A binder to this site on the small ribosomal subunit protein uS9, from Bacteroidota, faces a surface of mixed chemistry. Aromatic and aliphatic side chains lie among charged ones and exposed backbone groups, so an antibody has to cover nonpolar patches while supplying partners for the polar atoms it shields from water. All structures and binding outcomes described here come from computation rather than measurement.

The target sequence is: METIINAVGRRKAAVARVYLFKAVSSTPSILINGRNLDQYFPIKELAAKVTDPINTVETGKNYDVKITVNGGGLKGQAEAIRMGISRALVKANADDRKPLKEKKFLTRDAREVERKKFGKRKARRSTQFSKR

The starting antibody Fv is: VH: QVQLVQSGAEVKKPGASVKVSCKASGYIASSDLINWVRQAPGQGLEWMGDILFGNGITQYDKKFQGRVTMTRDTSISTAYMELSRLRSDDTAVYYCARIHYGDSFFNSMDVWGQGTTVTVSS VL: DIQMTQSPSFLSASVGDRVTITCRASQGIYFAVAWYQQKPEKAPKRLIYAADTLESGVPSRFSGSGSGTEFTLTISSLQPEDFATYYCQQLWTAPYTFGQGTKLEIK

Backbone model:
């Protein structure tokens, strides 16, 4: 049986299981719960979240992608899939980590990262007094 | 141990429609597919289409597009297949079957209904 | 659409024989193949999925193999209850087509 690379992506209640297969054609396929991308996400903004990590790295064109996703709403599912594809691509090629991390596709919630950056004065150890 | 229980046999005249039900006796996940497969007397299995149980998105074999409608009602764990403009060559046993994605990346029809015989005769 | 060509269409064999049924896909489908057994007047029953994974409760005399375009179902020692019609199915992309079937009869 051929080697299969897989990873899990999560966003709120959504859980996406992503499987990568070496592509059989120059136009890789994406299947979500047995559906083509346009069938599952007819809203283009959501479909773009799925393709973004694939288009971010040169190796993305090398894979057919099969996805199962459960839970959450469609937006949460699209974001869980984006994270799952990104994590799978990094497993396949560690050099893909940097461009995917720079786009914040490897984190559950980019707002939490950005909020901590701007709110560091509020979130600094001022509340850590007991320990103390 | 999900079981799929289908509605009873139907006799129809050409030009009529038939609607077959498929009720699950257990949990059907939102990522599960309910497929419809038919078998004419003495013939092989023919995939007609499926429905994604969680959101109702369907896909149909081109042969049936325009004549088949698949729906579901999640509140009673039931899927439906309606075939319109019936012809004598639509005489077949119609099965529903589940694809469950809960384990491996490649799954198939693990649970089948008992079948519903539809006879189309003038 | 992906065509599944199953051979042979008919097979006559004796109890104890080793039998092999072959299914060929018209394009590569990795290992997205299942095998079903159907007895007269009954719904199909899954034997094997993902080309080589045996369904729980199916006797170990059944085995599957293959990937890409060529797939095989093998019964290592045929039993009386194995006389049935067997189907392969591709599950890579819709329409999820079946092979035409192999009717296995007692010699």
């Amino acid at each position: 049986m051929e080697t299969i690379i897989n990873a899990v992506g999560r966003r709120k209640a959504a859980v996406a299981r992503v499987y990568l297969f070496k592509a059989v054609s120059s136009t890789p396929s994406i299947l979500i719960n047995g559906r083509n991308l346009d069938q599952y996400f007819p809203i283009k903004e959501l479909a773009a979240k799925v393709t973004d990590p694939i288009n971010t790295v040169e190796t993305g064109k090398n894979y057919d992608v099969k996805i199962t996703v459960n839970g959450g709403g469609l937006k949460g599912q699209a974001e869980a899939i984006r994270m799952g594809i990104s994590r799978a691509l990094v497993k396949a090629n560690a050099d893909d980590r940097k461009p995917l991390k720079e786009k914040k596709f490897l984190t559950r919630d980019a707002r939490e990262v950005e909020r901590k950056k701007f709110g560091k004065r509020k979130a600094r150890r001022s509340t850590q007094f007991s320990k103390r | 141990q999900v079981q799929l229980v289908q509605s009873g046999a139907e006799v129809k005249k050409p030009g009529a429609s038939v609607k077959v039900s498929c009720k699950a006796s257990g949990y059907i996940a939102s990522s599960d597919l309910i497929n419809w497969v038919r078998q004419a007397p003495g013939q092989g299995l023919e995939w007609m289409g499926d429905i994604l149980f969680g959101n109702g998105i369907t896909q149909y074999d081109k042969k049936f597009q325009g004549r088949v409608t698949m729906t579901r009602d999640t509140s009673i764990s039931t899927a439906y297949m309606e075939l319109s403009r019936l012809r004598s060559d639509d005489t077949a046993v119609y099965y529903c079957a589940r694809i469950h994605y809960g384990d491996s990346f490649f799954n198939s029809m693990d649970v089948w209904g008992q079948g519903t015989t539809v006879t189309v005769s003038s | 659409d992906i065509q599944m060509t199953q051979s042979p269409s008919f097979l006559s064999a004796s109890v104890g024989d080793r039998v092999t049924i072959t299914c060929r896909a018209s394009q590569g489908i990795y290992f997205a193949v299942a095998w079903y057994q159907q007895k007269p007047e009954k719904a199909p029953k899954r034997l094997i999925y993902a080309a080589d994974t045996l369904e729980s409760g199916v006797p170990s005399r059944f085995s599957g193999s293959g990937s890409g375009t060529e797939f095989t179902l093998t019964i290592s020692s045929l039993q009386p209850e194995d006389f049935a019609t067997y189907y392969c199915q591709q599950l890579w992309t819709a329409p999820y087509t079946f092979g035409q079937g192999t009717k296995l009869e007692i010699k």

Binder residues carry H: or L: for the heavy or light chain, target residues have no prefix, and numbering is sequential along each chain.

The first trial, H:Leu52Asp, replaces a CDR-H2 leucine that rests against Asn33 and Tyr40 of the target. Predicted affinity falls, and the starting design remains the running best. The variant cannot be placed reliably, but a carboxylate would plausibly give up nonpolar contact and be costly to bury.

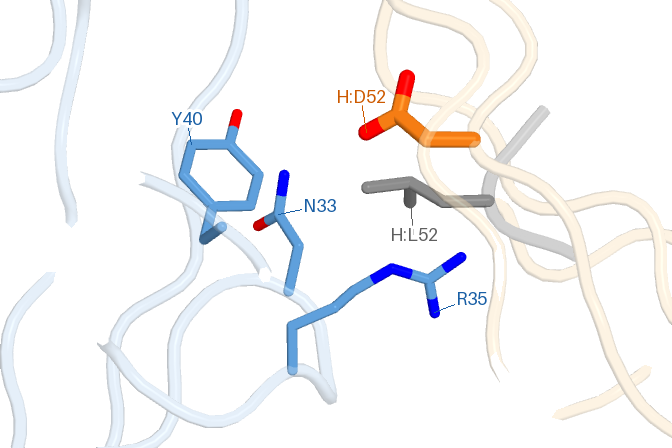
H:Leu52Asp beside Asn33, Arg35 and Tyr40, with the old side chain gray, the new one orange and target residues blue. Each close-up shows one of several predicted models, with close polar atoms joined by dashes; some don't hold up in repeat predictions, and the text doesn't count them.

H:Asp50Glu lengthens the CDR-H2 acid that forms a salt bridge with Arg35. It comes out far behind in the prediction. No dependable binding geometry emerges; since the charge is unchanged, the likely problem is that an extra methylene misplaces the carboxylate.

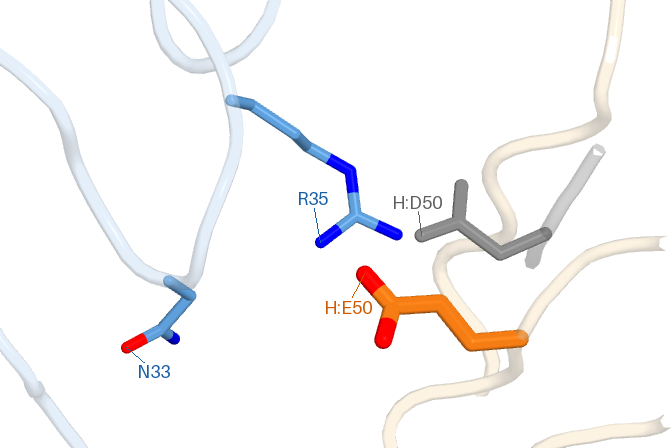
H:Asp50Glu with target residues Asn33 and Arg35.

In CDR-H1, H:Ser31Asn alters a serine that hydrogen-bonds to Asn70. Predicted affinity rises, and the change is carried forward. The asparagine bonds instead to the backbone of Val69, suggesting that its longer amide reaches a polar partner the hydroxyl cannot.

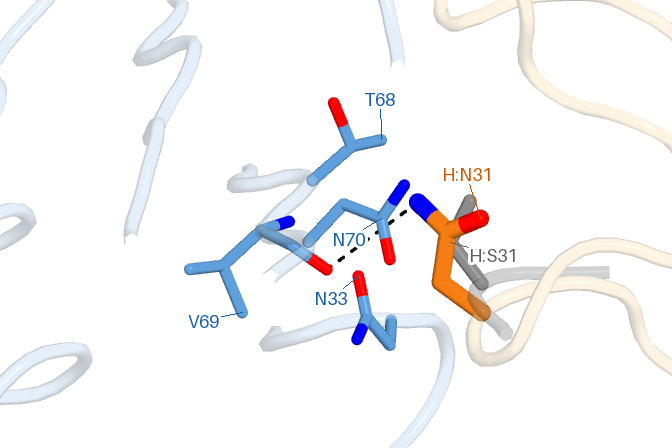
H:Ser31Asn near Thr68, Val69 and Asn70.

L:Trp92Phe shrinks a CDR-L3 ring that lies against Phe21 and Asp64. The prediction puts it behind the running best, so tryptophan stays. The phenylalanine only grazes Leu31, and L:Phe31 loses Phe21, although H:Ile57 gains contact with Gln39. The broader indole probably spans a gap that a phenyl ring cannot fill.

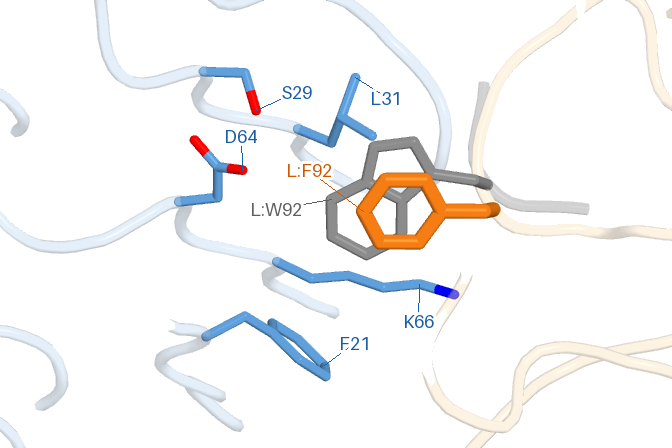
L:Trp92Phe among Phe21, Leu31, Asp64 and Lys66.

H:Phe106Met puts a flexible thioether in place of a CDR-H3 ring touching Phe21. Predicted affinity is essentially unchanged, and the change is not kept. Methionine also sits against Phe21, so nonpolar bulk may matter more here than aromaticity.

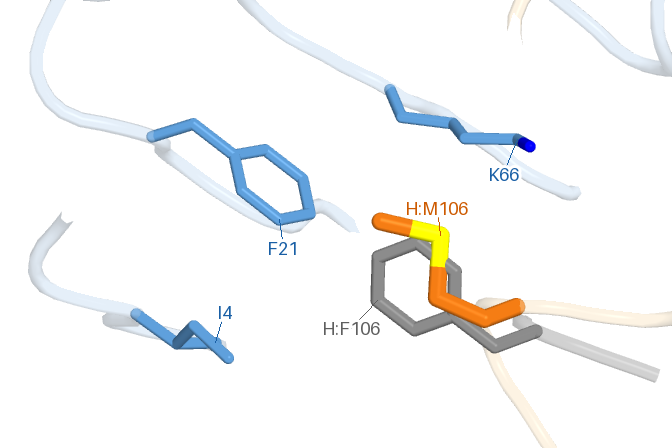
H:Phe106Met with Ile4, Phe21 and Lys66.

The next trial, H:Gln59Glu, concerns a CDR-H2 glutamine that lies along Arg35 and hydrogen-bonds to the Gly34 backbone. Predicted affinity falls sharply. Glutamate keeps the Arg35 contact but loses the hydrogen bond. An amide can donate to a backbone carbonyl whereas a carboxylate cannot, and the nearby positive charge apparently does not compensate.

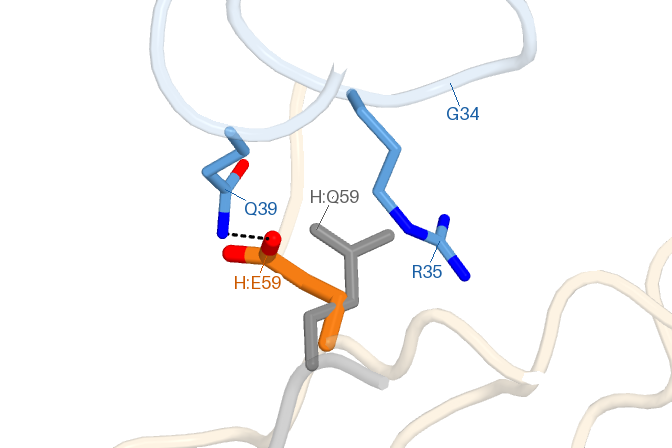
H:Gln59Glu beside Gly34, Arg35 and Gln39.

L:Tyr30Arg replaces a CDR-L1 tyrosine that leans on Phe21 and hydrogen-bonds to both Asp64 and the Lys22 backbone. The two designs come out about level in the prediction, and tyrosine is retained. Arginine preserves the Lys22 bond and forms a salt bridge with Glu2. That pairing may offset the loss of the tyrosine's other contacts, along with those of L:Phe31 to Phe21 and L:Trp92 to Asp64.

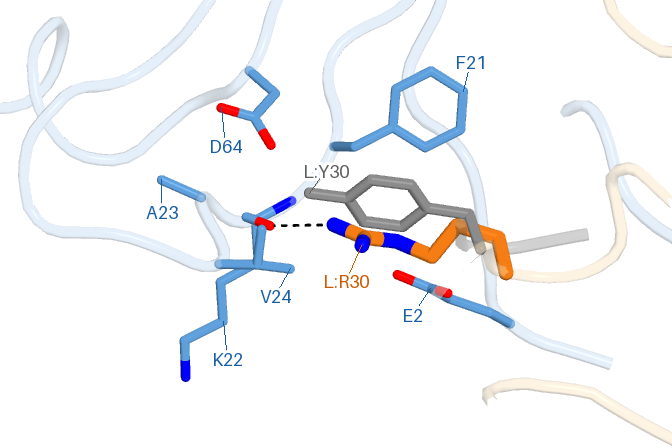
L:Tyr30Arg with Glu2, Phe21, Lys22 and Asp64.

L:Tyr30Gly removes the same side chain from its place beside Phe21, Lys22 and Asp64. The result is a large fall in predicted affinity. The modelled complex is too uncertain to read, but glycine has nothing with which to reach these partners and may also loosen the loop.

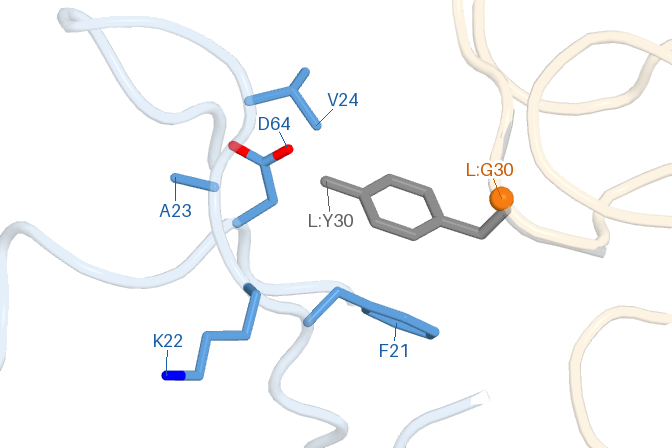
L:Tyr30Gly, laid onto the earlier design's pose, near Phe21, Lys22 and Asp64.

L:Tyr30Thr offers those same three partners a hydroxyl on a short, branched side chain. This variant comes out far behind in the prediction, again without a trustworthy pose. Taken together, the substitutions suggest that the position needs length as well as a polar tip, which tyrosine and arginine both provide.

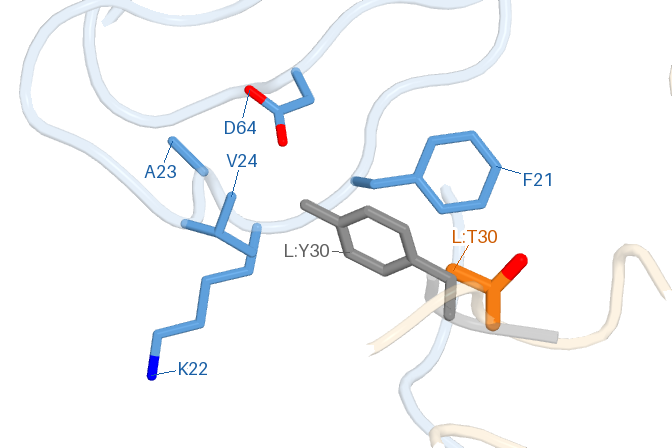
L:Tyr30Thr near Phe21, Lys22 and Asp64.

H:Leu52Tyr introduces a phenol where leucine meets Asn33 and Tyr40. Predicted affinity falls steeply, and leucine stays. No reliable contacts can be assigned, though the ring may be too bulky. With aspartate also disfavored, the site seems to suit a nonpolar group of moderate size.

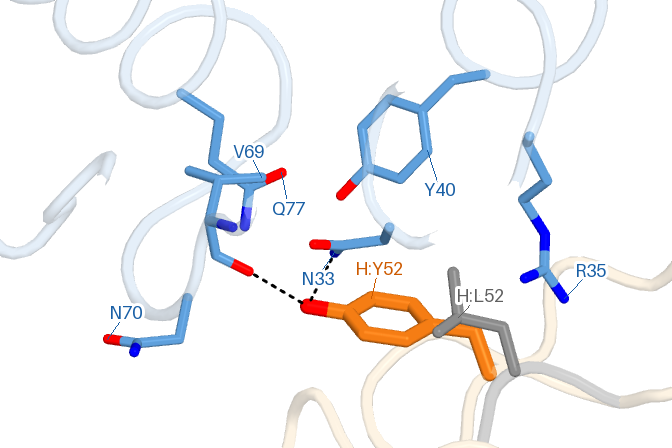
H:Leu52Tyr among Asn33, Arg35, Tyr40 and Val69.

In CDR-H3, H:Phe105Pro replaces a ring in contact with Tyr19, Phe21 and Lys66. It comes out ahead in the prediction and becomes the running best. Proline still touches Tyr19 and Lys66, and H:Asp103 gains a backbone hydrogen bond to Tyr19, while both this position and L:Phe31 lose Phe21. By restricting the backbone, proline may hold the loop in a shape that fits the target's strands.

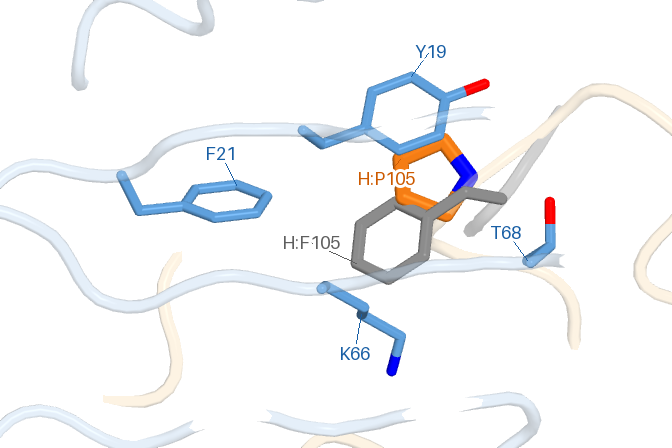
H:Phe105Pro with Tyr19, Phe21, Lys66 and Thr68.

H:Leu33Ala trims a CDR-H1 leucine that only brushes Asn33 and Arg35. Predicted affinity rises, and the change joins the running best. Alanine itself scarcely meets Arg35, but H:Leu52 now contacts Arg35, H:Tyr101 reaches Gly34, and H:Gly102 makes a backbone hydrogen bond to Thr68. The bond from H:Asn31 to Val69 is lost, as is the contact of L:Phe31 with Ile4. Removing bulk probably lets the neighboring loops settle closer to the target.

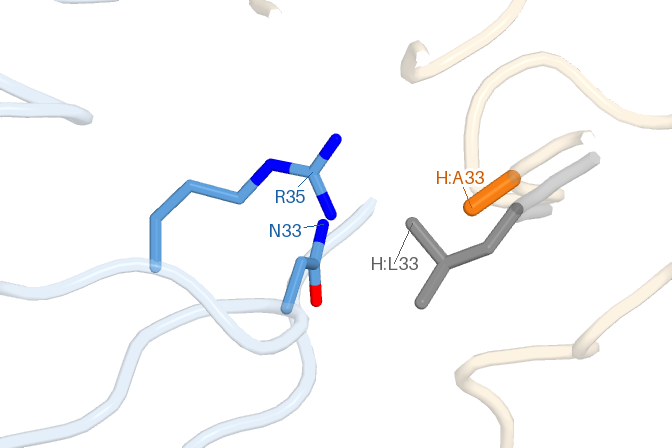
H:Leu33Ala beside target residues Asn33 and Arg35.

L:Thr93Val exchanges a hydroxyl for a methyl on a CDR-L3 residue resting against Leu31. Predicted affinity holds about steady, so threonine is kept. The similarly shaped valine maintains that contact. Elsewhere H:Asp103 gains a salt bridge with Arg17 and L:Tyr30 touches Val24; the contacts do not explain why these additions bring no benefit.

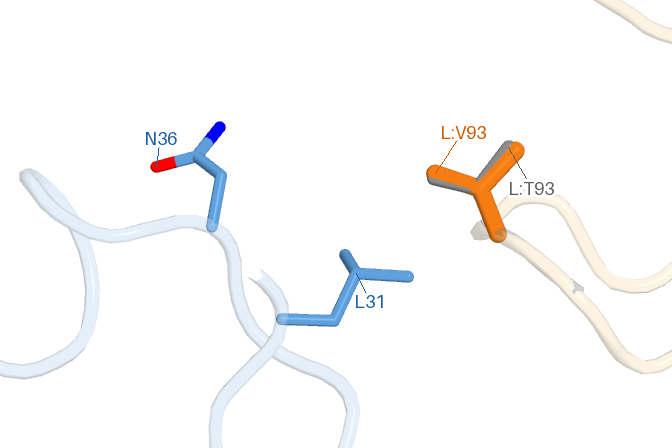
L:Thr93Val with target residues Leu31 and Asn36.

L:Phe31Tyr adds a hydroxyl to a CDR-L1 ring that now makes only glancing contact with Glu2. The prediction shows no clear difference, and the running best stands. Tyrosine is equally marginal against Glu2, presumably leaving its hydroxyl to solvent.

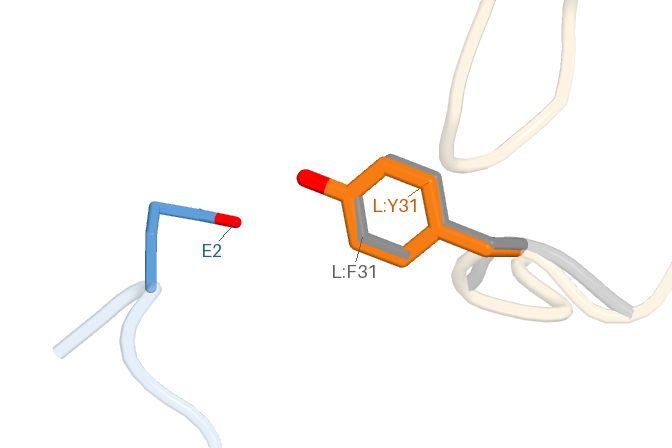
L:Phe31Tyr near target residue Glu2.

The best design of the series, H:Ser31Asn + H:Leu33Ala + H:Phe105Pro, comes out far ahead of the start in the prediction and has a confidently modelled interface.

Its sequence is: VH: QVQLVQSGAEVKKPGASVKVSCKASGYIASNDAINWVRQAPGQGLEWMGDILFGNGITQYDKKFQGRVTMTRDTSISTAYMELSRLRSDDTAVYYCARIHYGDSPFNSMDVWGQGTTVTVSS VL: DIQMTQSPSFLSASVGDRVTITCRASQGIYFAVAWYQQKPEKAPKRLIYAADTLESGVPSRFSGSGSGTEFTLTISSLQPEDFATYYCQQLWTAPYTFGQGTKLEIK

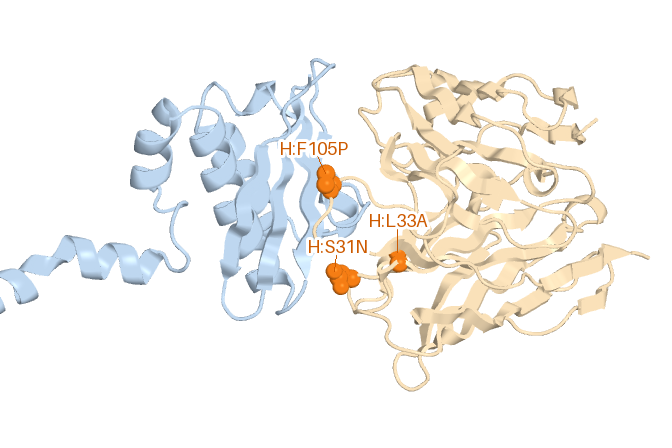
The whole final complex, with the target pale blue, the binder pale orange and the side chains that differ from the start as orange spheres.

The predictions favor a binder that engages both the target's Asn33 to Arg35 loop and the patch around Phe21. At the loop, they call for a short acid at H:Asp50 to pair with Arg35, a hydrogen-bond donor at H:Gln59 for the Gly34 backbone, and a medium aliphatic side chain at H:Leu52. Around Phe21 and Asp64, they favor the broad ring of L:Trp92 and a long, polar-tipped residue such as L:Tyr30, with phenylalanine or methionine serving at H:106. Asparagine is preferred at H:31, next to Asn70, while a small residue at H:33 and proline at H:105 appear to help CDR-H3 make backbone hydrogen bonds to the strands. Conservative changes at L:31 and L:93 make little difference. The changes to avoid, by these predictions, are glutamate at H:50 or H:59, an acid or a bulky ring at H:52, a short residue at L:30 and a smaller ring at L:92.